Mutants of a nanobody designed against a DUF2383 domain-containing protein

The starting design was a nanobody (VHH) modelled against a helical face of a DUF2383 domain-containing protein from Flavobacteriaceae. All structures and effects on binding described here were computed, and none was measured.

Target sequence: MKTTLEEAKENSHEDIVNHLQQLLEKNYDAEAGYKKAMTDADSSQLKNFLKQQAVLRNRFATELDKEIRDLNETPKEKGSVTGSLHRTWIDIKTAVTGNDDEAVLEECIRGEKASVSEYEDALTNQQFPPKIQHTLTKQVDEVKATLHKVKSLEDLKD

Starting nanobody sequence: EVQLVESGGGVVQPGGSLRLSCAASGFNINIFEMSWVRQAPGKGPEWVSSILGFTGTTMYADSVKGRFTISRDNSKNTLYLQMNSLRPEDTALYYCAKDAVLDPEAARSSQGTLVTVSS

Co-folded model of the target and the binder:
Amino acid sequence: MKTTLEEAKENSHEDIVNHLQQLLEKNYDAEAGYKKAMTDADSSQLKNFLKQQAVLRNRFATELDKEIRDLNETPKEKGSVTGSLHRTWIDIKTAVTGNDDEAVLEECIRGEKASVSEYEDALTNQQFPPKIQHTLTKQVDEVKATLHKVKSLEDLKD
Amino acid sequence: EVQLVESGGGVVQPGGSLRLSCAASGFNINIFEMSWVRQAPGKGPEWVSSILGFTGTTMYADSVKGRFTISRDNSKNTLYLQMNSLRPEDTALYYCAKDAVLDPEAARSSQGTLVTVSS
């Protein structure tokens, strides 16, 4: 029978890994959503922004994958998610008109705001080891920086 | 319980300086984005400046760039706004907010500190 301390450490490890796996899945969903939105967008400036965001989300996923592996756990794989693309991310049907790039951007901003809330919920409700907390906070700061810089299509000028 | 208490406002002549403080409790300001928002009489809220939690990256509205400096002291859990070269159009109620990017109305939960710039 495990001691109370041993059970507490195992539960903390499991909670930390569960939060990381959930964030990993959401970043894969975000990457996929940005890639889909990129094919539906008309403006080259919007397409470039969406491509950059897909790359950013892939990097976030790679960093989370590494943190999970460093905890001796197996990260969820890209494409192993059973949920829909809509798991906080872009409903392509609202952008299907093809001439509504502003609507596409609005959905991206909504998804980015949801992502901030998810990171902050994790950081508030779970105490992470310092290296992992550093990684998560840096990722959410990058998302917040985007939200401050980009509010409309006009903000996407090079 | 999250609480934000602003101070340091007052009456100052054009060209003058003020330093605002925002003492935070119930959360750690170095995790979250912290912002200053102002509201002039008869106008809606205007975002002024933010500092990001981890990176410490600062951002400013165009109207205040070069004149205002946002900073924080994590050991005191306190946010600051150094306002230089003040102009009459800077007259407003100033308040700080946690994560203003998510909810611009979050700043309305505090009393703020009044800054009046007049000769």

Residues are numbered sequentially along each chain, without an antibody scheme. In the nanobody's first binding loop, CDR1, Phe32 lay against target Glu120, while Glu33 touched target Lys144 and hydrogen-bonded to His148. In CDR2, Leu52, Gly53 and Thr55 gathered around target Asp141, and Phe54 rested on Thr137. Binder Trp47 and Met59 also met His148. In CDR3, Asp99 formed a salt bridge with target Lys144 near the like-charged Glu120, Val101 touched target Leu147 and His148, and Leu102 reached target Lys113 and Val116. Each mutant was built from and compared with the baseline, the best design up to that point.

1. F32H, L52I and L102Y together gave a predicted loss of binding. Phe32 had contacted target Glu120, Leu52 had met Asp141 and Lys144, and Leu102 had covered Lys113 and Val116. The mutant could not be placed reliably, so altered packing at any of the three sites was a possible cause. The starting design remained the baseline.

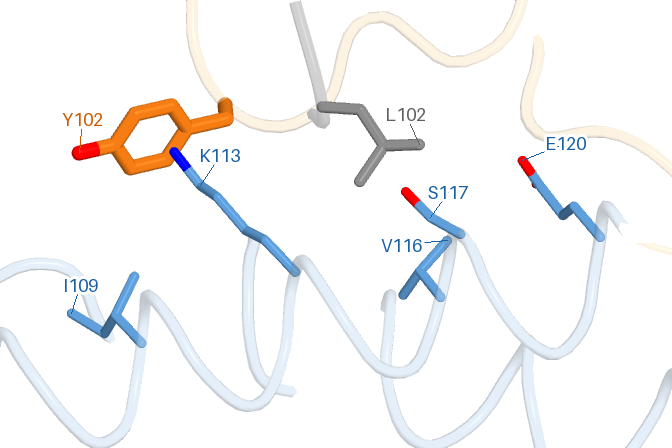
L102Y overlaid on the baseline pose near target Lys113, Val116 and Glu120, with the old side chain gray, the new one orange and target residues blue. Only one of the repeated predictions is pictured each time, with dashes for its possible hydrogen bonds; the text counts only contacts that most of the models share.

2. G53A with F54Y produced a large predicted gain and became the baseline. Ala53 kept the backbone hydrogen bond to target Asp141. Whereas Phe54 had touched only Thr137, Tyr54 also reached His134 and Lys138 and bonded to Asp141 through its backbone. Binder Val101 additionally met target Lys144. Alanine may have steadied the loop while tyrosine broadened its contact, but the effects were not separated.

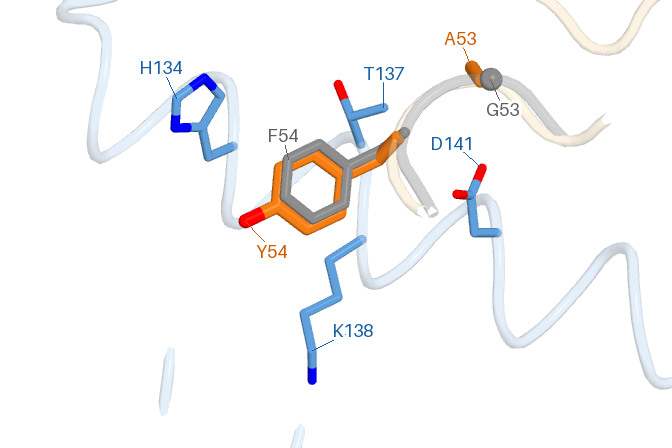
G53A and F54Y beside target His134, Thr137, Lys138 and Asp141.

3. The S50H, Y54G and T55R mutant was predicted to bind far worse and was set aside. It had no dependable placement. Glycine removed the ring that had lain across target His134, Thr137 and Lys138, and arginine replaced a small hydrogen-bonding partner of Asp141. Histidine may also have crowded target His148, which Ser50 had only grazed.

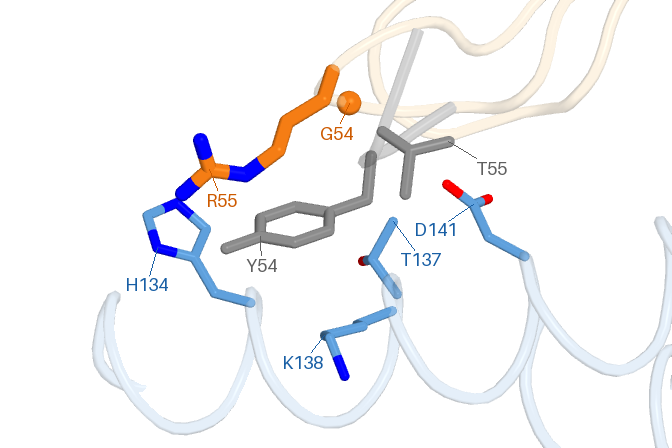
Y54G and T55R superposed on the baseline pose, with target His134, Thr137, Lys138 and Asp141.

4. Y54H and D99P were predicted to diminish binding sharply, leaving the baseline unchanged. The mutant's orientation was uncertain. Proline removed the charge that had paired with target Lys144 and could have distorted CDR3, while histidine offered a smaller ring to the patch around target Thr137.

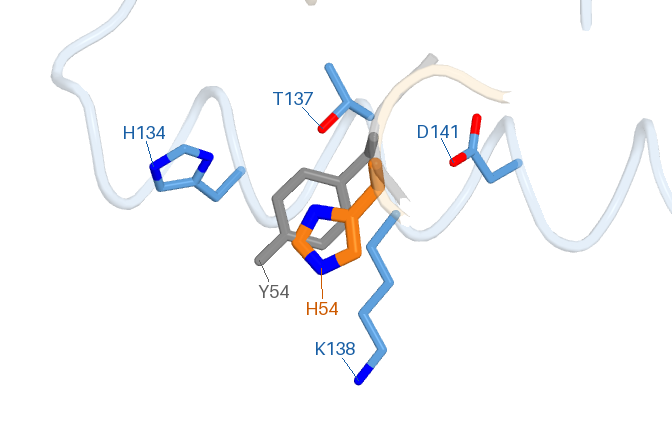
Y54H next to target His134, Thr137, Lys138 and Asp141.

5. Combining L52Y with D99Y brought a large predicted loss, and neither was kept. Leu52 had sat against target Asp141, and Asp99 had paired with Lys144. No trustworthy complex emerged, but bulky rings may have overfilled this central region while also sacrificing the salt bridge.

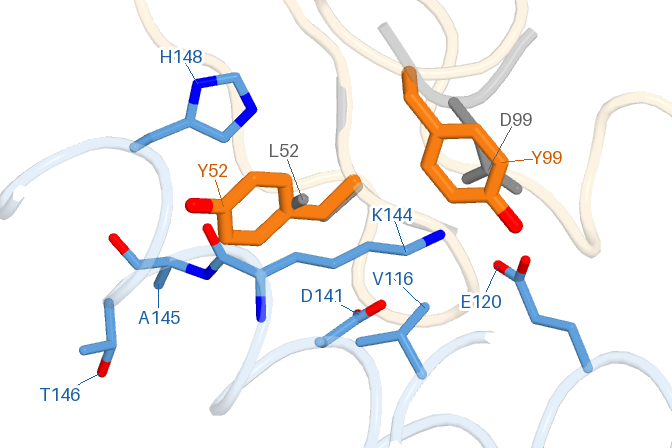
L52Y and D99Y overlaid on the baseline pose near target Glu120, Asp141, Lys144 and His148.

6. With A53Y and M59T, the nanobody was predicted to bind much worse, so the baseline stood. The backbone of Ala53 had approached target Asp141 closely enough to bond, perhaps leaving little room for tyrosine. Threonine may also have been too short to replace Met59 against target His148. Without a settled pose, both explanations were tentative.

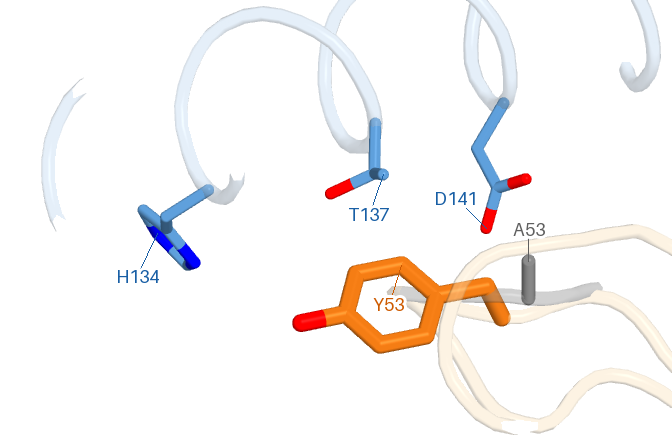
A53Y with target His134, Thr137 and Asp141.

7. I29F and Y54S were predicted to boost binding, and both were carried forward. Ser54 gave up the tyrosine's packing against target His134 and Lys138 but hydrogen-bonded to His134, retaining the Thr137 contact and the backbone bond to Asp141. Binder residue 29 made no lasting target contact in either form, so any contribution was presumably indirect, perhaps through the shape of CDR1.

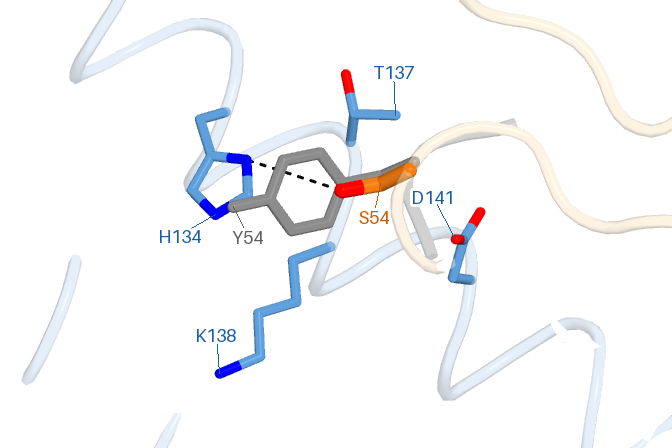
Y54S among target His134, Thr137, Lys138 and Asp141.

8. I31L with S54Y left predicted binding essentially unchanged, and the baseline was retained. Binder residue 31 shifted from target Leu123 to Gln133, while Tyr54 traded the His134 hydrogen bond for its former broad packing. This hinted that serine and tyrosine served comparably and that Phe29 had contributed to the preceding gain, although I31L clouded the comparison.

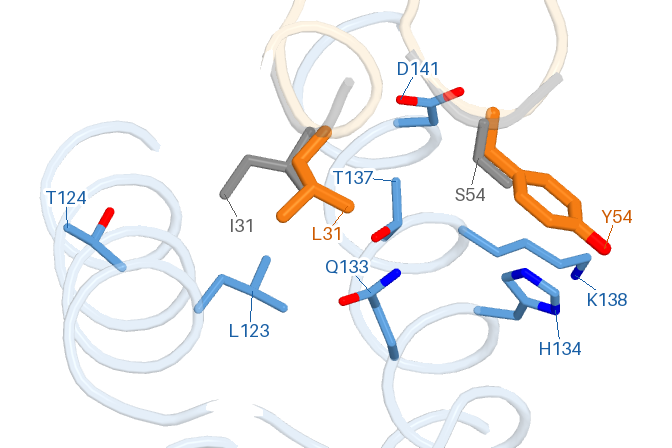
I31L and S54Y near target Leu123, Gln133, His134, Thr137 and Lys138.

9. F32L, S50L and S54D led to a large predicted loss and were dropped. The mutant's position on the target was unresolved. It lacked the aromatic ring that had met target Glu120, carried extra bulk where Ser50 had skimmed His148, and had an acid in the loop facing Asp141, where repulsion was plausible.

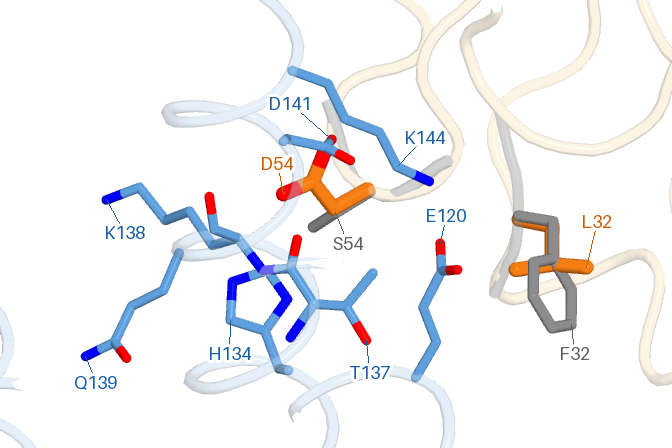
F32L and S54D superposed on the baseline pose, with target Glu120, His134, Lys138 and Asp141.

10. The mutant carrying F32I, S54D and D99N was predicted to bind far worse and was not adopted. Ile32 still touched target Glu120, Asp54 kept the serine's contacts and added Lys138, and binder Ile31 gained Gln133. Asn99 hydrogen-bonded to target Glu120 and Lys144, relieving the like-charge pairing but giving up the salt bridge. The contacts did not clearly explain the loss, though the missing bridge or an acid near target Asp141 may have mattered.

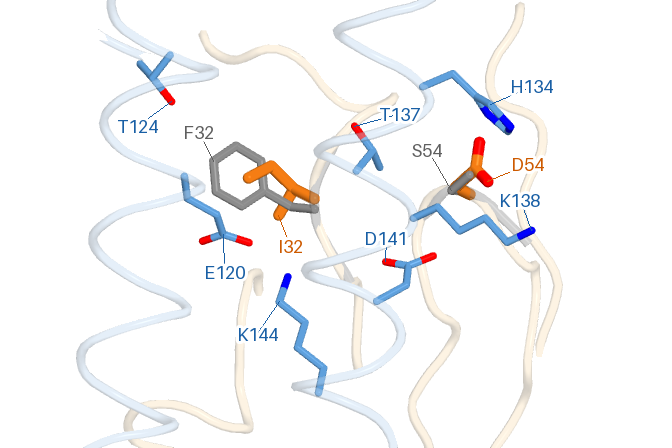
F32I and S54D beside target Glu120, His134, Thr137, Lys138 and Asp141.

11. I31V, S54V and V101I yielded a predicted gain and formed the new baseline. Val31 touched both target Leu123 and Gln133. Val54 replaced the hydrogen bond to His134 with packing across His134, Thr137 and Lys138, keeping its backbone bond to Asp141. Ile101 met the same target residues as before: Lys144, Leu147 and His148. These branched nonpolar side chains may have fitted more closely, but none could be credited alone.

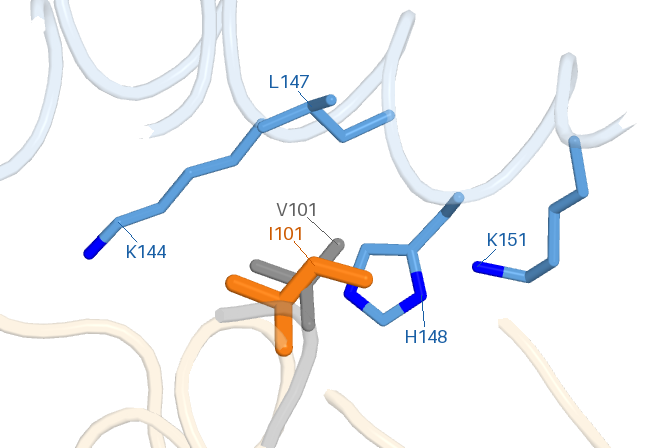
V101I with target Lys144, Leu147, His148 and Lys151.

12. E33Q, T55N and G56Y were predicted to diminish binding greatly and were discarded. Gln33 still hydrogen-bonded to target His148 but no longer packed against it, and it offered Lys144 no opposite charge. Asn55 lost the threonine's packing and hydrogen bonds with Asp141. Tyr56 found no stable partner where glycine had brushed Asp141, and binder Leu52 lost target Ala145. A loosened hold around Asp141 was a likely contributor.

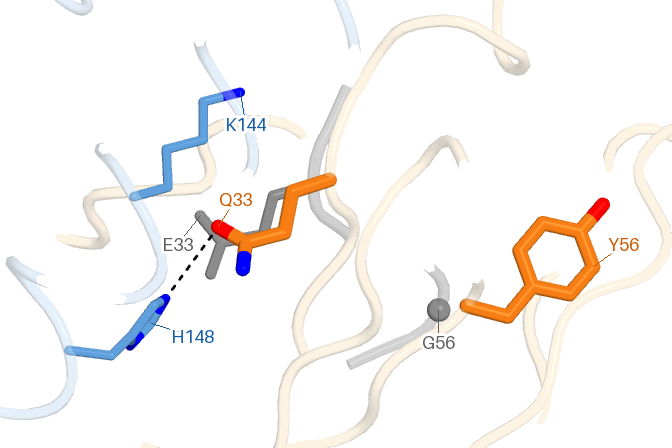
E33Q and G56Y, shown with target Lys144 and His148.

13. For L52S, V54T and D99T, the predicted loss was large, and the baseline held. No reliable binding arrangement was obtained. Serine probably could not match the reach of Leu52 across target Asp141, Lys144 and Ala145, and Thr99 could not form a salt bridge. Thr54 preserved the valine's shape but added polarity.

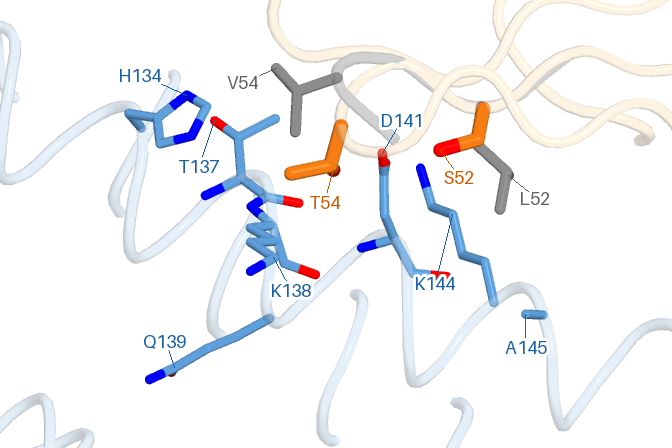
L52S and V54T overlaid on the baseline pose near target Thr137, Asp141, Lys144 and Ala145.

14. The E33Q and L52R mutant was predicted to bind much worse and was not retained. Its contacts could not be assigned with confidence. Glu33 and Leu52 had both touched target Lys144, so removing an acid and adding a long basic side chain may have made this region repel the lysine.

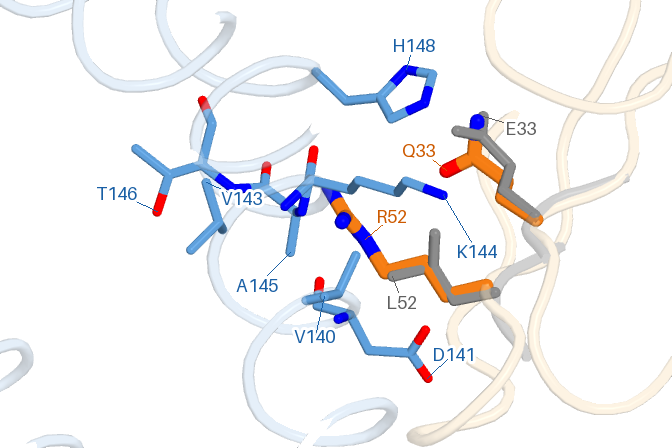
E33Q and L52R superposed on the baseline pose, with target Asp141, Lys144, Ala145 and His148.

15. Pairing V31F with E33L caused a large predicted loss, and the baseline stayed in place. The modelled placement was doubtful. Leucine could neither reproduce the hydrogen bond from Glu33 to target His148 nor complement Lys144, and phenylalanine may have been too large for the valine's site against Leu123 and Gln133.

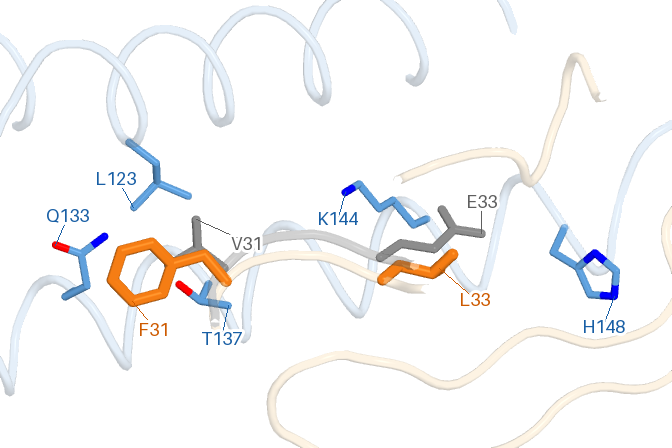
V31F and E33L near target Leu123, Gln133, Lys144 and His148.

16. A53G, V54G and L102I were predicted to diminish binding severely and were not carried forward. Gly53 lost the backbone bond to target Asp141, while Gly54 kept its own but lost all the valine's packing. Binder Val31 and Leu52 also released target Gln133 and Ala145, respectively. Because Ile102 still met Lys113 and Val116, a more flexible CDR2 with less contact surface seemed the likelier cause.

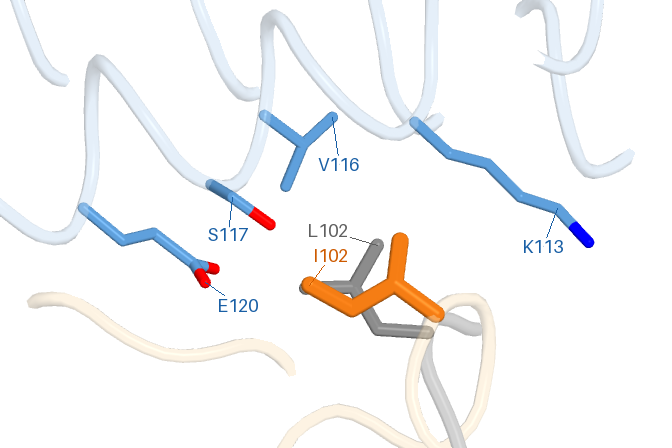
L102I beside target Lys113, Val116, Ser117 and Glu120.

The best design overall was mutant 11, which differed from the start by I29F, I31V, G53A, F54V and V101I. It was predicted to bind far better than the starting nanobody, and its interface was modelled with confidence.

Final nanobody sequence: EVQLVESGGGVVQPGGSLRLSCAASGFNFNVFEMSWVRQAPGKGPEWVSSILAVTGTTMYADSVKGRFTISRDNSKNTLYLQMNSLRPEDTALYYCAKDAILDPEAARSSQGTLVTVSS

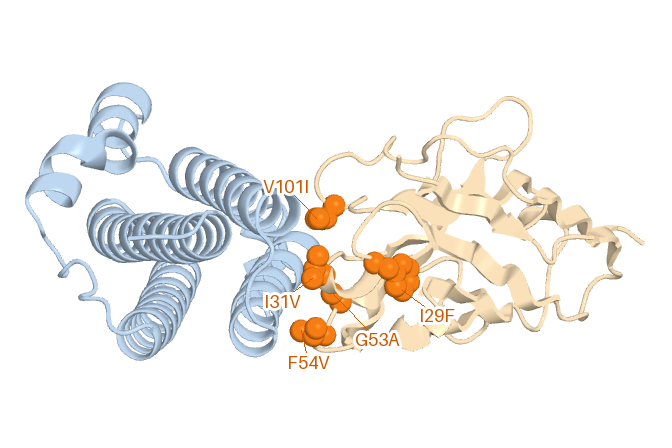
The whole final complex, with the target pale blue, the nanobody pale orange and side chains that differ from the start as orange spheres.

The predictions favored a binder centered on target Asp141, Lys144 and His148, although every mutant combined mutations and preferences at single positions remained inferences. Around Asp141, they favored leucine at binder position 52, alanine at 53 and threonine at 55, with backbone hydrogen bonds from residues 53 to 55. Position 54 accommodated valine, serine or tyrosine against target His134 and Thr137. Around Lys144 and His148, the preferred binder residues were the acids Glu33 and Asp99, supported by nonpolar Trp47, Met59 and Ile101. Binder Val31, Phe32 and Leu102 covered the edges, with Phe29 outside the contact surface. The predictions disfavored combinations that removed either acid, put glycine or aspartate at 54, replaced Phe32, Leu52 or Thr55, or added bulk at 50, 56 or beyond alanine at 53.